# Side-chain edits in a minibinder against a HicB-like antitoxin

A tyrosine paired with a leucine on one helix forms a hydrophobic patch in an otherwise largely polar, acidic site. The target is a bacterial protein containing a HicB-like antitoxin domain, from a toxin-antitoxin system.

Target sequence: MSYQISVIIEKDEDGYYAYSPQLEGCQSQGDTLEEVKRNIQEAIELYLSTLSEVEKHNLLNREIVTMSIEVNVA

Starting design, a 73-residue minibinder: MPLSEATRAQLLRLAERKARHSPDPEAVAVFRAMINDPEIAKGEEGGRLKVPLRVRTPSGREYIFAFAIPVKQ

Predicted starting complex, target first:
């Protein structure tokens, strides 16, 4: 069974942090983008392995939309 | 085998990041308790620390945590 899971990756002064807005508590980190992508994928697999089919339906039945908005602040 | 200082530093950083991103202080407290529990080392497999944890708190809330990070020597 294949699932499409949304991931947000944030870089700060200490490295990369990744989490899924669909899967509360699913997170990881890494020193490089490649590393954190591998780590969060493994974390997602672990998370989903704990879920029943009903739980997957409830958590994955949300629309996730991201966008960039330009604003000017005086 | 006990986790190295380097790996414990990784876990502490992960907890700090969770605290900054989570609006739920109970979830953060449960996460911190998990990473401080010596039993977390049992999740080590093939040079990686793999954690799935499902917990139900006295408030009746249920939390699921999952992460996978490299074990550093």
């Amino acid at each position: 069974m294949s699932y499409q899971i949304s991931v947000i990756i944030e870089k700060d002064e200490d490295g990369y942090y990744a989490y899924s807005p669909q899967l509360e508590g699913c997170q990881s980190q890494g020193d490089t983008l490649e590393e954190v992508k591998r780590n969060i994928q493994e974390a997602i697999e672990l998370y989903l392995s704990t879920l029943s089919e009903v739980e997957k339906h409830n958590l994955l039945n949300r629309e996730i939309v991201t966008m960039s908005i330009e604003v000017n602040v005086a | 085998m006990p986790l190295s200082e380097a790996t414990r530093a990784q876990l502490l950083r992960l907890a700090e990041r969770k605290a900054r991103h989570s609006p739920d202080p109970e979830a953060v407290a449960v996460f911190r308790a998990m990473i401080n529990d010596p039993e977390i080392a049992k999740g080590e497999e093939g040079g990686r620390l793999k954690v799935p944890l499902r917990v139900r708190t006295p408030s009746g809330r249920e939390y699921i945590f999952a992460f996978a990070i490299p074990v550093k020597q």

All structures and outcomes here are computed rather than measured, and real binding may differ. The binder's first helix lies across the target's strands, while its two strands meet a target helix and strand edge. Edits always name binder residues, and each variant is built on the running best, initially the starting design.

(1) Ala66Met+Phe67Val alters the second strand. Ala66 pairs its backbone with target Gly25 and Gln27 and rests against target Leu46 and Tyr47; Phe67 only grazes the target. When these edits are introduced, the predicted complex is far weaker. No reliable binding position emerges, possibly because methionine crowds the paired strands or valine supports the binder's fold less well.

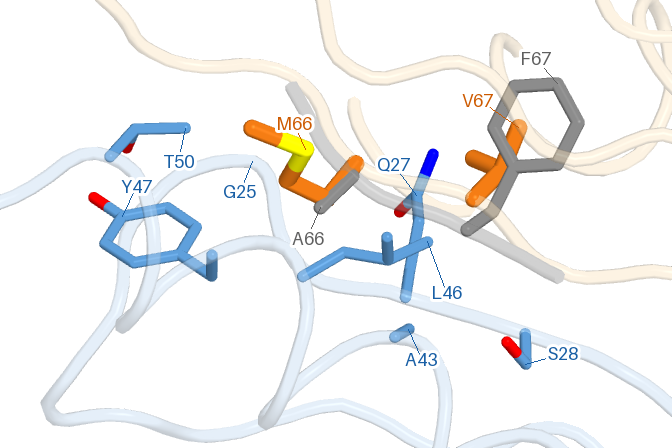
Ala66Met+Phe67Val near target Gly25, Gln27, Leu46 and Tyr47, with old side chains gray, new ones orange and target residues blue. Here and below, any dashes link polar atoms that lie close in one sampled model; the discussion ignores those that don't recur across predictions.

(2) Phe31Ser+Ala66Trp replaces the same alanine and a second-helix phenylalanine that brushes target Gln27. The result is predicted to be a far looser binder than the running best. It cannot be placed with confidence. A further setback with a bulky residue at position 66 suggests limited room, although losing Phe31 could also destabilize the fold.

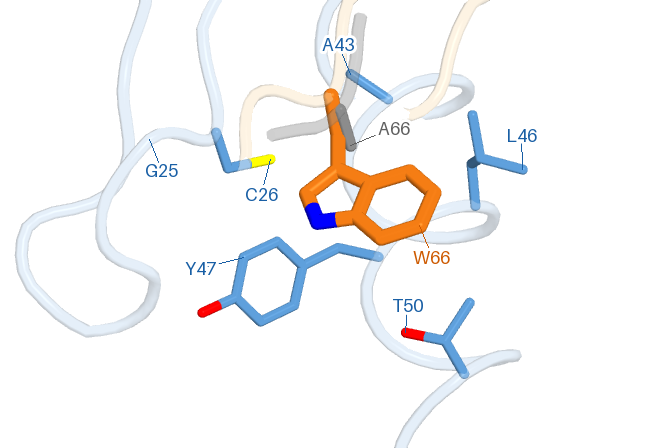
Ala66Trp with target Gly25, Cys26, Leu46 and Tyr47.

(3) In Lys18Ile+Arg48Val+Phe65Leu, the original Lys18 lies against target Gln27, and Phe65 skims target Gly25. Arg48 hydrogen-bonds to target Asn39 and forms a salt bridge with target Glu42. The computed binding verdict is strongly unfavorable. With no dependable complex to inspect, loss of the arginine's polar contacts is a plausible but unproven cause.

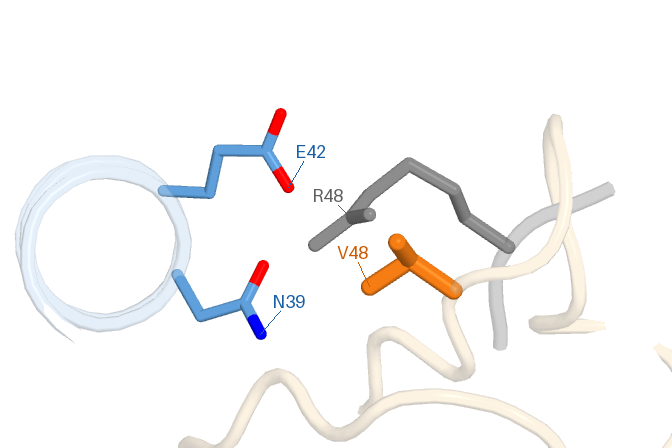
Arg48Val with target Asn39 and Glu42.

(4) Leu14Asp+Pro52Tyr+Ile64Ser changes nonpolar contacts: Leu14 with target Tyr17, Gln27, Ser28 and Gln29, Pro52 with target Leu46, and Ile64 with target Tyr47. Against the running best, predicted binding is far worse. The binder's placement becomes uncertain. Burying a charged aspartate is probably costly, but either accompanying edit could also disrupt packing.

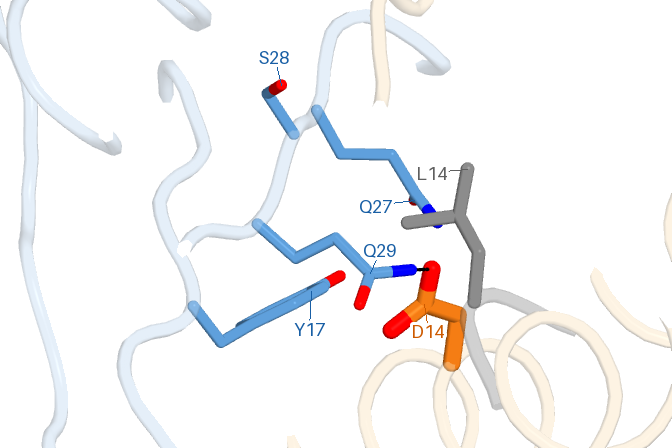
Leu14Asp with target Tyr17, Gln27, Ser28 and Gln29.

(5) Val51Leu+Ile64Val edits a valine in marginal contact with target Leu46 and the isoleucine against target Tyr47. The pair seems to hurt modelled binding. Both new residues keep those partners, and binder Lys18 gains a salt bridge to target Glu24, so the contacts do not explain the decline. The smaller valine may cover the tyrosine less fully.

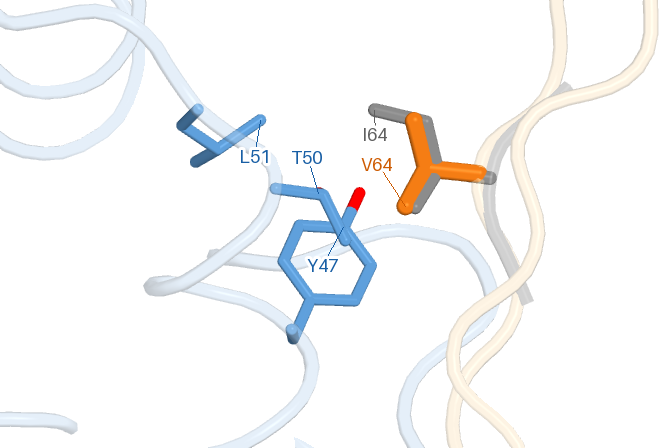
Ile64Val with target Tyr47, Thr50 and Leu51.

(6) Arg54Tyr+Ala68Met involves both strands. Arg54 bonds to target Glu55 and the backbone of target Thr50, while Ala68 has a backbone hydrogen bond to target Ser28 and touches target Glu42. With these edits, the predicted complex is weaker. Met68 pairs its backbone with target Gln27 and Gln29 and meets target Asn39 and Glu42, but Tyr54 finds no lasting partner. Binder Arg20 also loses its salt bridge to target Asp12, and the lost charge pairing may outweigh the gains.

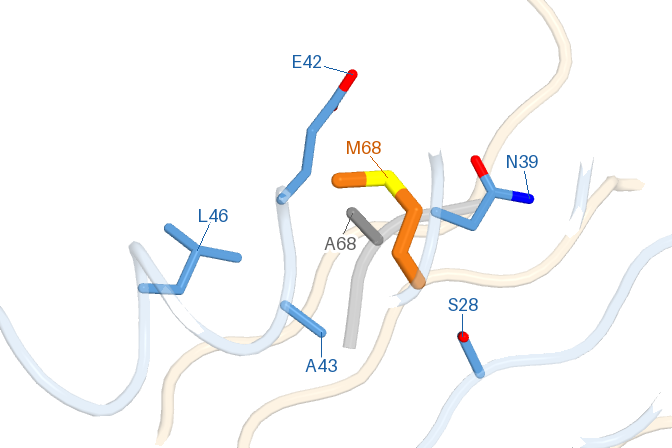
Ala68Met with target Ser28, Asn39 and Glu42.

(7) Gln10Glu+His21Arg lies in the first helix. Gln10 has a backbone hydrogen bond to target Gln29; His21 hydrogen-bonds to target Glu10 and leans on target Tyr17 and Tyr19. This variant is predicted to bind more tightly and becomes the running best. Binder Glu10 adds hydrogen bonding to target Gln29, while Arg21 forms a salt bridge with target Glu10 and stays against target Tyr19. Binder Lys18 also pairs with target Glu24. Either edit could be improving the polar fit.

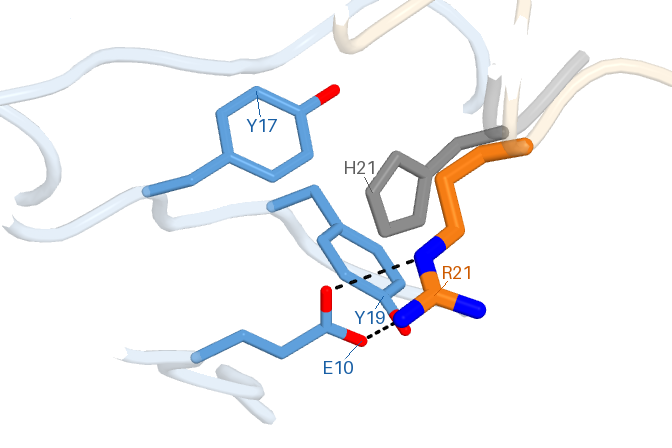
His21Arg with target Glu10, Tyr17 and Tyr19.

(8) Arg21Asn+Phe67Ser replaces that new arginine and the phenylalanine lightly touching target Gln27, Ala43 and Leu46. The verdict on predicted binding is strongly unfavorable. Asn21 meets target Tyr17 without a salt bridge, and Ser67 hydrogen-bonds to the backbone of target Gln27. These small polar groups apparently cannot make up for the long cation and the ring.

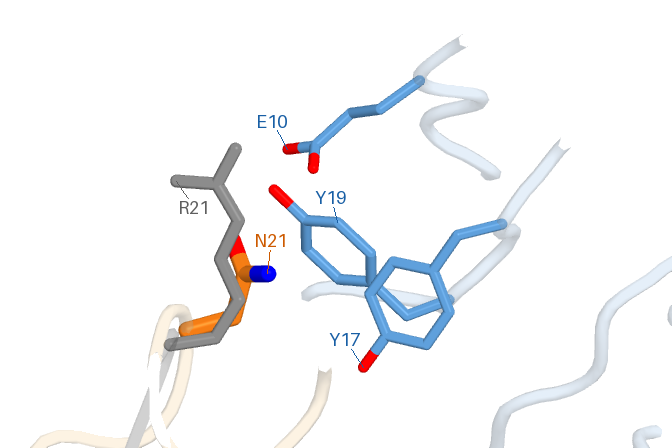
Arg21Asn with target Glu10, Tyr17 and Tyr19.

(9) Arg17Met+Arg54His exchanges two arginines. Arg17 forms a salt bridge with target Asp12, lies on target Tyr17 and hydrogen-bonds to target Gln29; Arg54 engages target Thr50 and Glu55. Relative to the running best, computed binding is far worse. No trustworthy arrangement is found, perhaps because charge pairing is removed in separate parts of an acidic site.

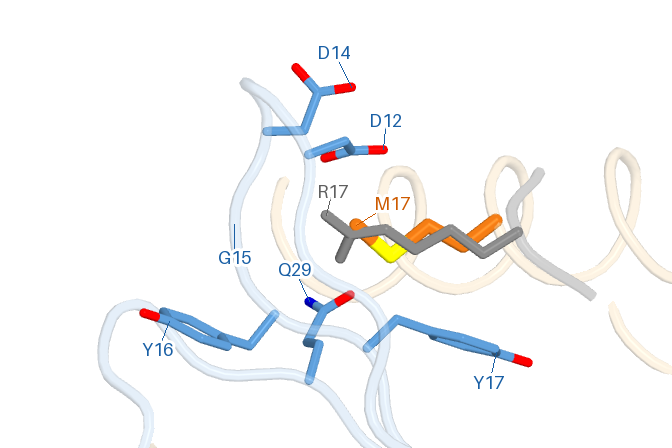
Arg17Met with target Asp12, Asp14, Tyr17 and Gln29.

(10) Leu14Arg+Arg54Gln+Pro70Thr changes the leucine on the target's strands, the arginine paired with target Glu55, and a proline just reaching target Glu35 and Asn39. The combination appears to hurt predicted binding severely. The new contacts cannot be assigned reliably. Position 14 may tolerate neither charge, although the loss of Arg54 is a competing explanation.

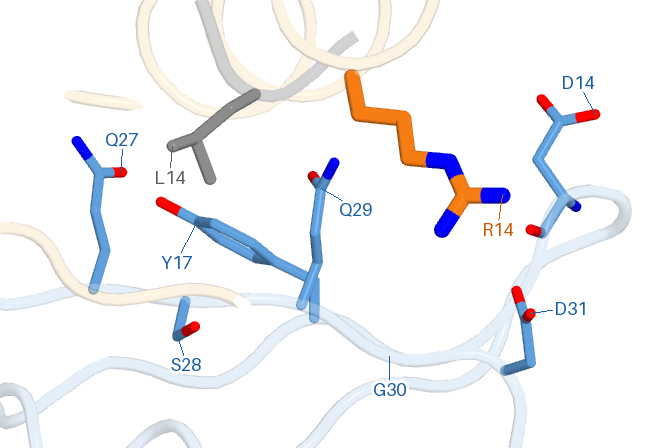
Leu14Arg, laid onto the earlier design's pose, with target Tyr17, Gln27, Ser28 and Gln29.

(11) Lys18Leu+Ile69Leu replaces a lysine that pairs with target Glu24 and touches target Gln27, along with an isoleucine grazing target Ser28 and Gln29. With both introduced, the modelled complex is tighter, and the edits are carried forward. Leu18 stays on target Gln27, Leu69 settles against target Gln29, and binder Phe65 meets target Gly25. Binder Arg21 trades its salt bridge for hydrogen bonding and packing with target Tyr17. Closer packing may more than repay the lost charge pairs.

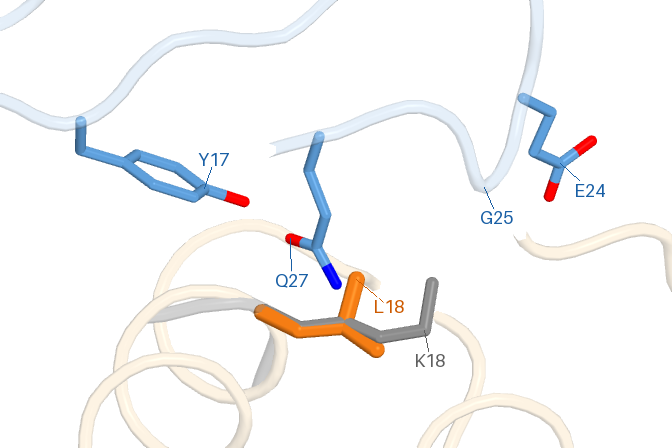
Lys18Leu with target Tyr17, Glu24, Gly25 and Gln27.

(12) Arg20His+Arg21Trp+Ile64Met affects Arg20, now only marginally touching target Asp12, Arg21 on target Tyr17 and Tyr19, and Ile64 on target Tyr47. The result is expected to bind far more loosely than the running best. Its position on the target is unresolved. Tryptophan may be too bulky, or flexible methionine a poor substitute for branched isoleucine.

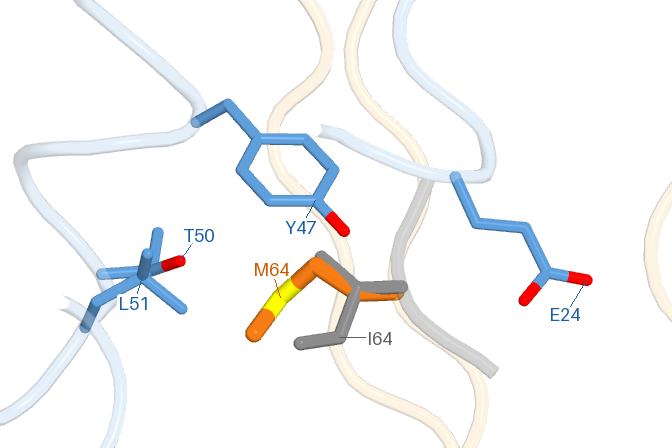
Ile64Met with target Glu24, Tyr47, Thr50 and Leu51.

(13) Lys50Arg+Arg56Thr edits the first strand. Lys50 forms a salt bridge with target Glu42 and lies along it and target Leu46, whereas Arg56 has no stable target partner. The predicted binding verdict is about neutral, and the running best stands. Arg50 reproduces the lysine's contacts and Thr56 stays out of the interface, suggesting that either long cation serves at position 50.

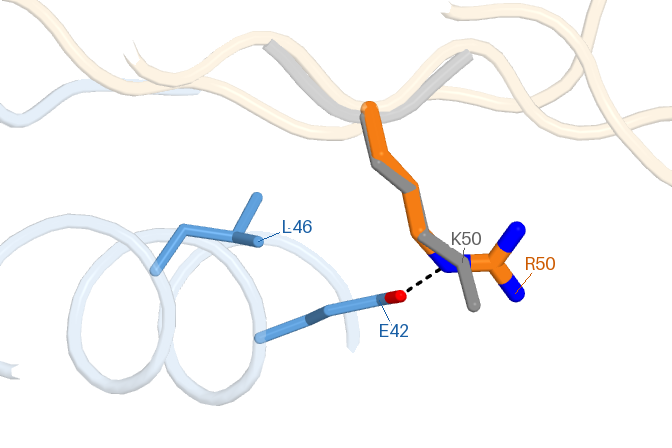
Lys50Arg with target Glu42 and Leu46.

(14) Gly43His+Glu45Arg+Lys50Arg repeats the edit beside target Glu42 and Leu46, and changes a third-helix glycine and a loop glutamate that lack persistent target contacts. Compared with the running best, predicted binding is better, so all three edits are kept. His43 and Arg45 gain no steady partners and Arg50 matches the lysine, leaving the gain unexplained by contacts. A more positive binder may be drawn to the acidic target at longer range.

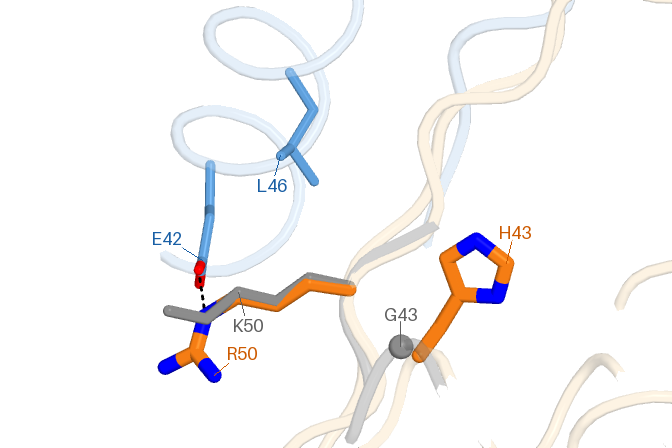
Lys50Arg+Gly43His with target Glu42 and Leu46.

(15) Leu18Phe+Phe67His replaces the leucine on target Gln27 and the ring skimming target Gln27, Ala43 and Leu46. The pair seems binding-neutral in the prediction and is not retained. Both positions keep their contacts. Histidine may preserve a ring shape at position 67 that valine and serine lack.

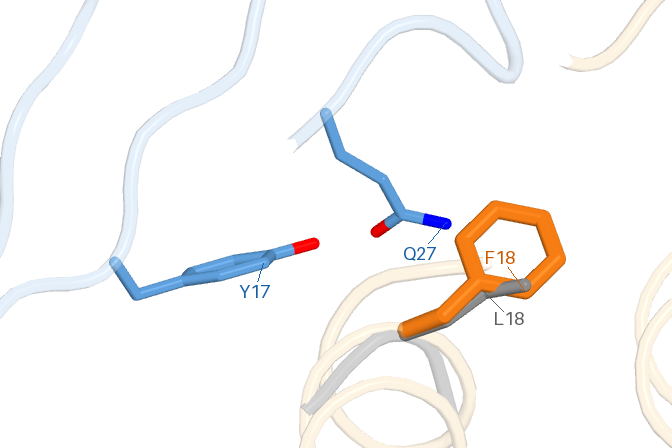
Leu18Phe with target Tyr17 and Gln27.

(16) Arg13Lys+Arg21His+Leu69Ile changes Arg13, resting on target Asp14, Arg21, on target Tyr17 and Tyr19, and Leu69, now in faint contact with target Ser28, Gln29 and Asn39. When they are introduced, the computed complex is weaker. Lys13 hydrogen-bonds to the backbone of target Asp14, and Ile69 remains peripheral. His21 keeps the tyrosine packing but hydrogen-bonds to target Glu10 instead of Tyr17. Together with variant 7, this suggests a preference for arginine at 21 without isolating it.

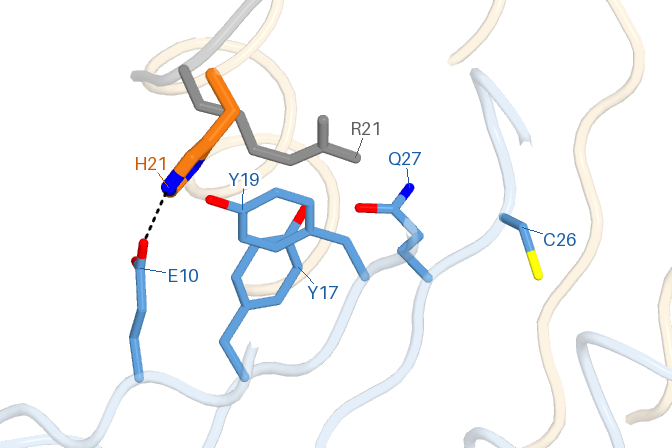
Arg21His with target Glu10, Tyr17 and Tyr19.

(17) Ile64Thr+Leu69Ser puts hydroxyl-bearing residues in place of the isoleucine on target Tyr47 and that same peripheral leucine. The variant is a looser predicted binder than the running best. Thr64 still meets target Tyr47, Ser69 only brushes target Asn39, and binder Arg21 loses its packing against target Tyr17. Reduced nonpolar surface is a likely contributor.

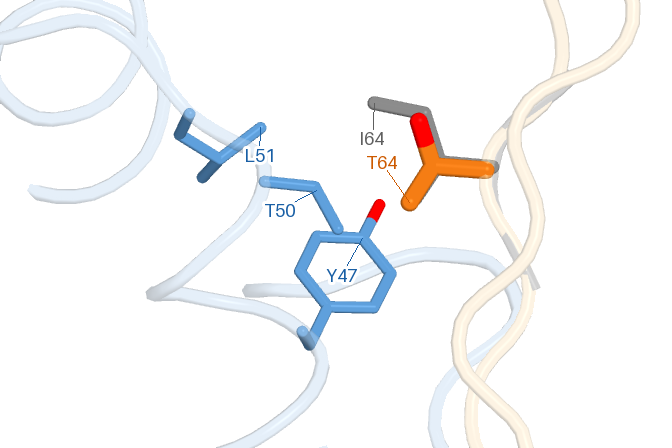
Ile64Thr with target Tyr47, Thr50 and Leu51.

(18) Leu18Lys+Arg50Lys restores the starting lysines where Leu18 touches target Gln27 and Arg50 engages target Glu42 and Leu46. The modelled binding verdict is unfavorable. Lys50 keeps the arginine's contacts, but Lys18 scarcely reaches target Tyr17 and Gln27, and binder Arg21 loses its hydrogen bond to target Tyr17. Given variants 11 and 13, position 18 is the likelier cause.

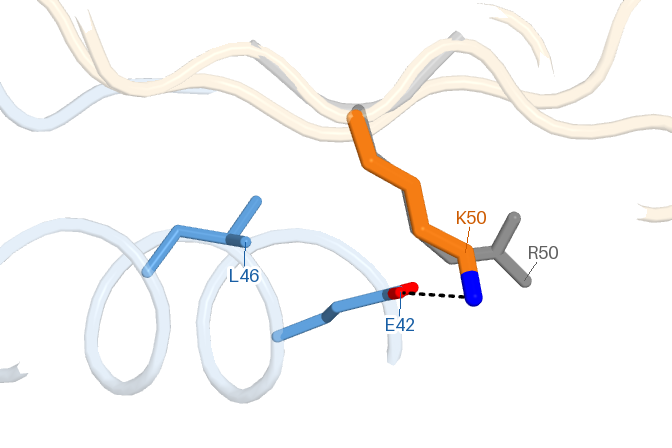
Arg50Lys with target Glu42 and Leu46.

The best design overall is variant 14, which carries Gln10Glu+Lys18Leu+His21Arg+Gly43His+Glu45Arg+Lys50Arg+Ile69Leu. It is predicted to bind far better than the starting design, with a confidently modelled interface.

Final sequence: MPLSEATRAELLRLAERLARRSPDPEAVAVFRAMINDPEIAKHERGGRLRVPLRVRTPSGREYIFAFALPVKQ

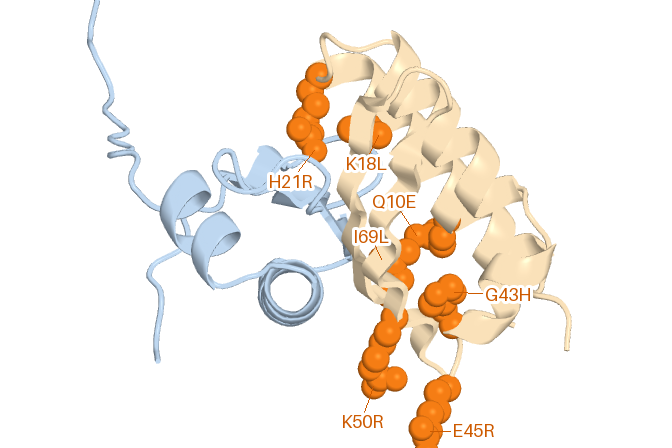
The final complex, with the target pale blue, the binder pale orange and side chains that differ from the start as orange spheres.

For this target, the predictions favor nonpolar packing bordered by long positive side chains, although every preference is inferred from combined edits. On the binder's first helix, they favor Leu14 against the target's strands, leucine or phenylalanine at 18 on target Gln27, Arg17 beside target Asp12, and Arg21 over target Tyr17 and Tyr19. Binder Glu10 supplies hydrogen bonding to target Gln29.

On the binder's strands, they favor small alanines at 66 and 68, Pro52 and Ile64 against target Leu46 and Tyr47, and a ring at 67. Binder Arg48 and either arginine or lysine at 50 complement target Glu42, while binder Arg54 complements target Glu55. The predictions argue against bulk at 66, charge at 14, smaller or more flexible residues at 64, and removal of the arginines facing the target's acidic groups.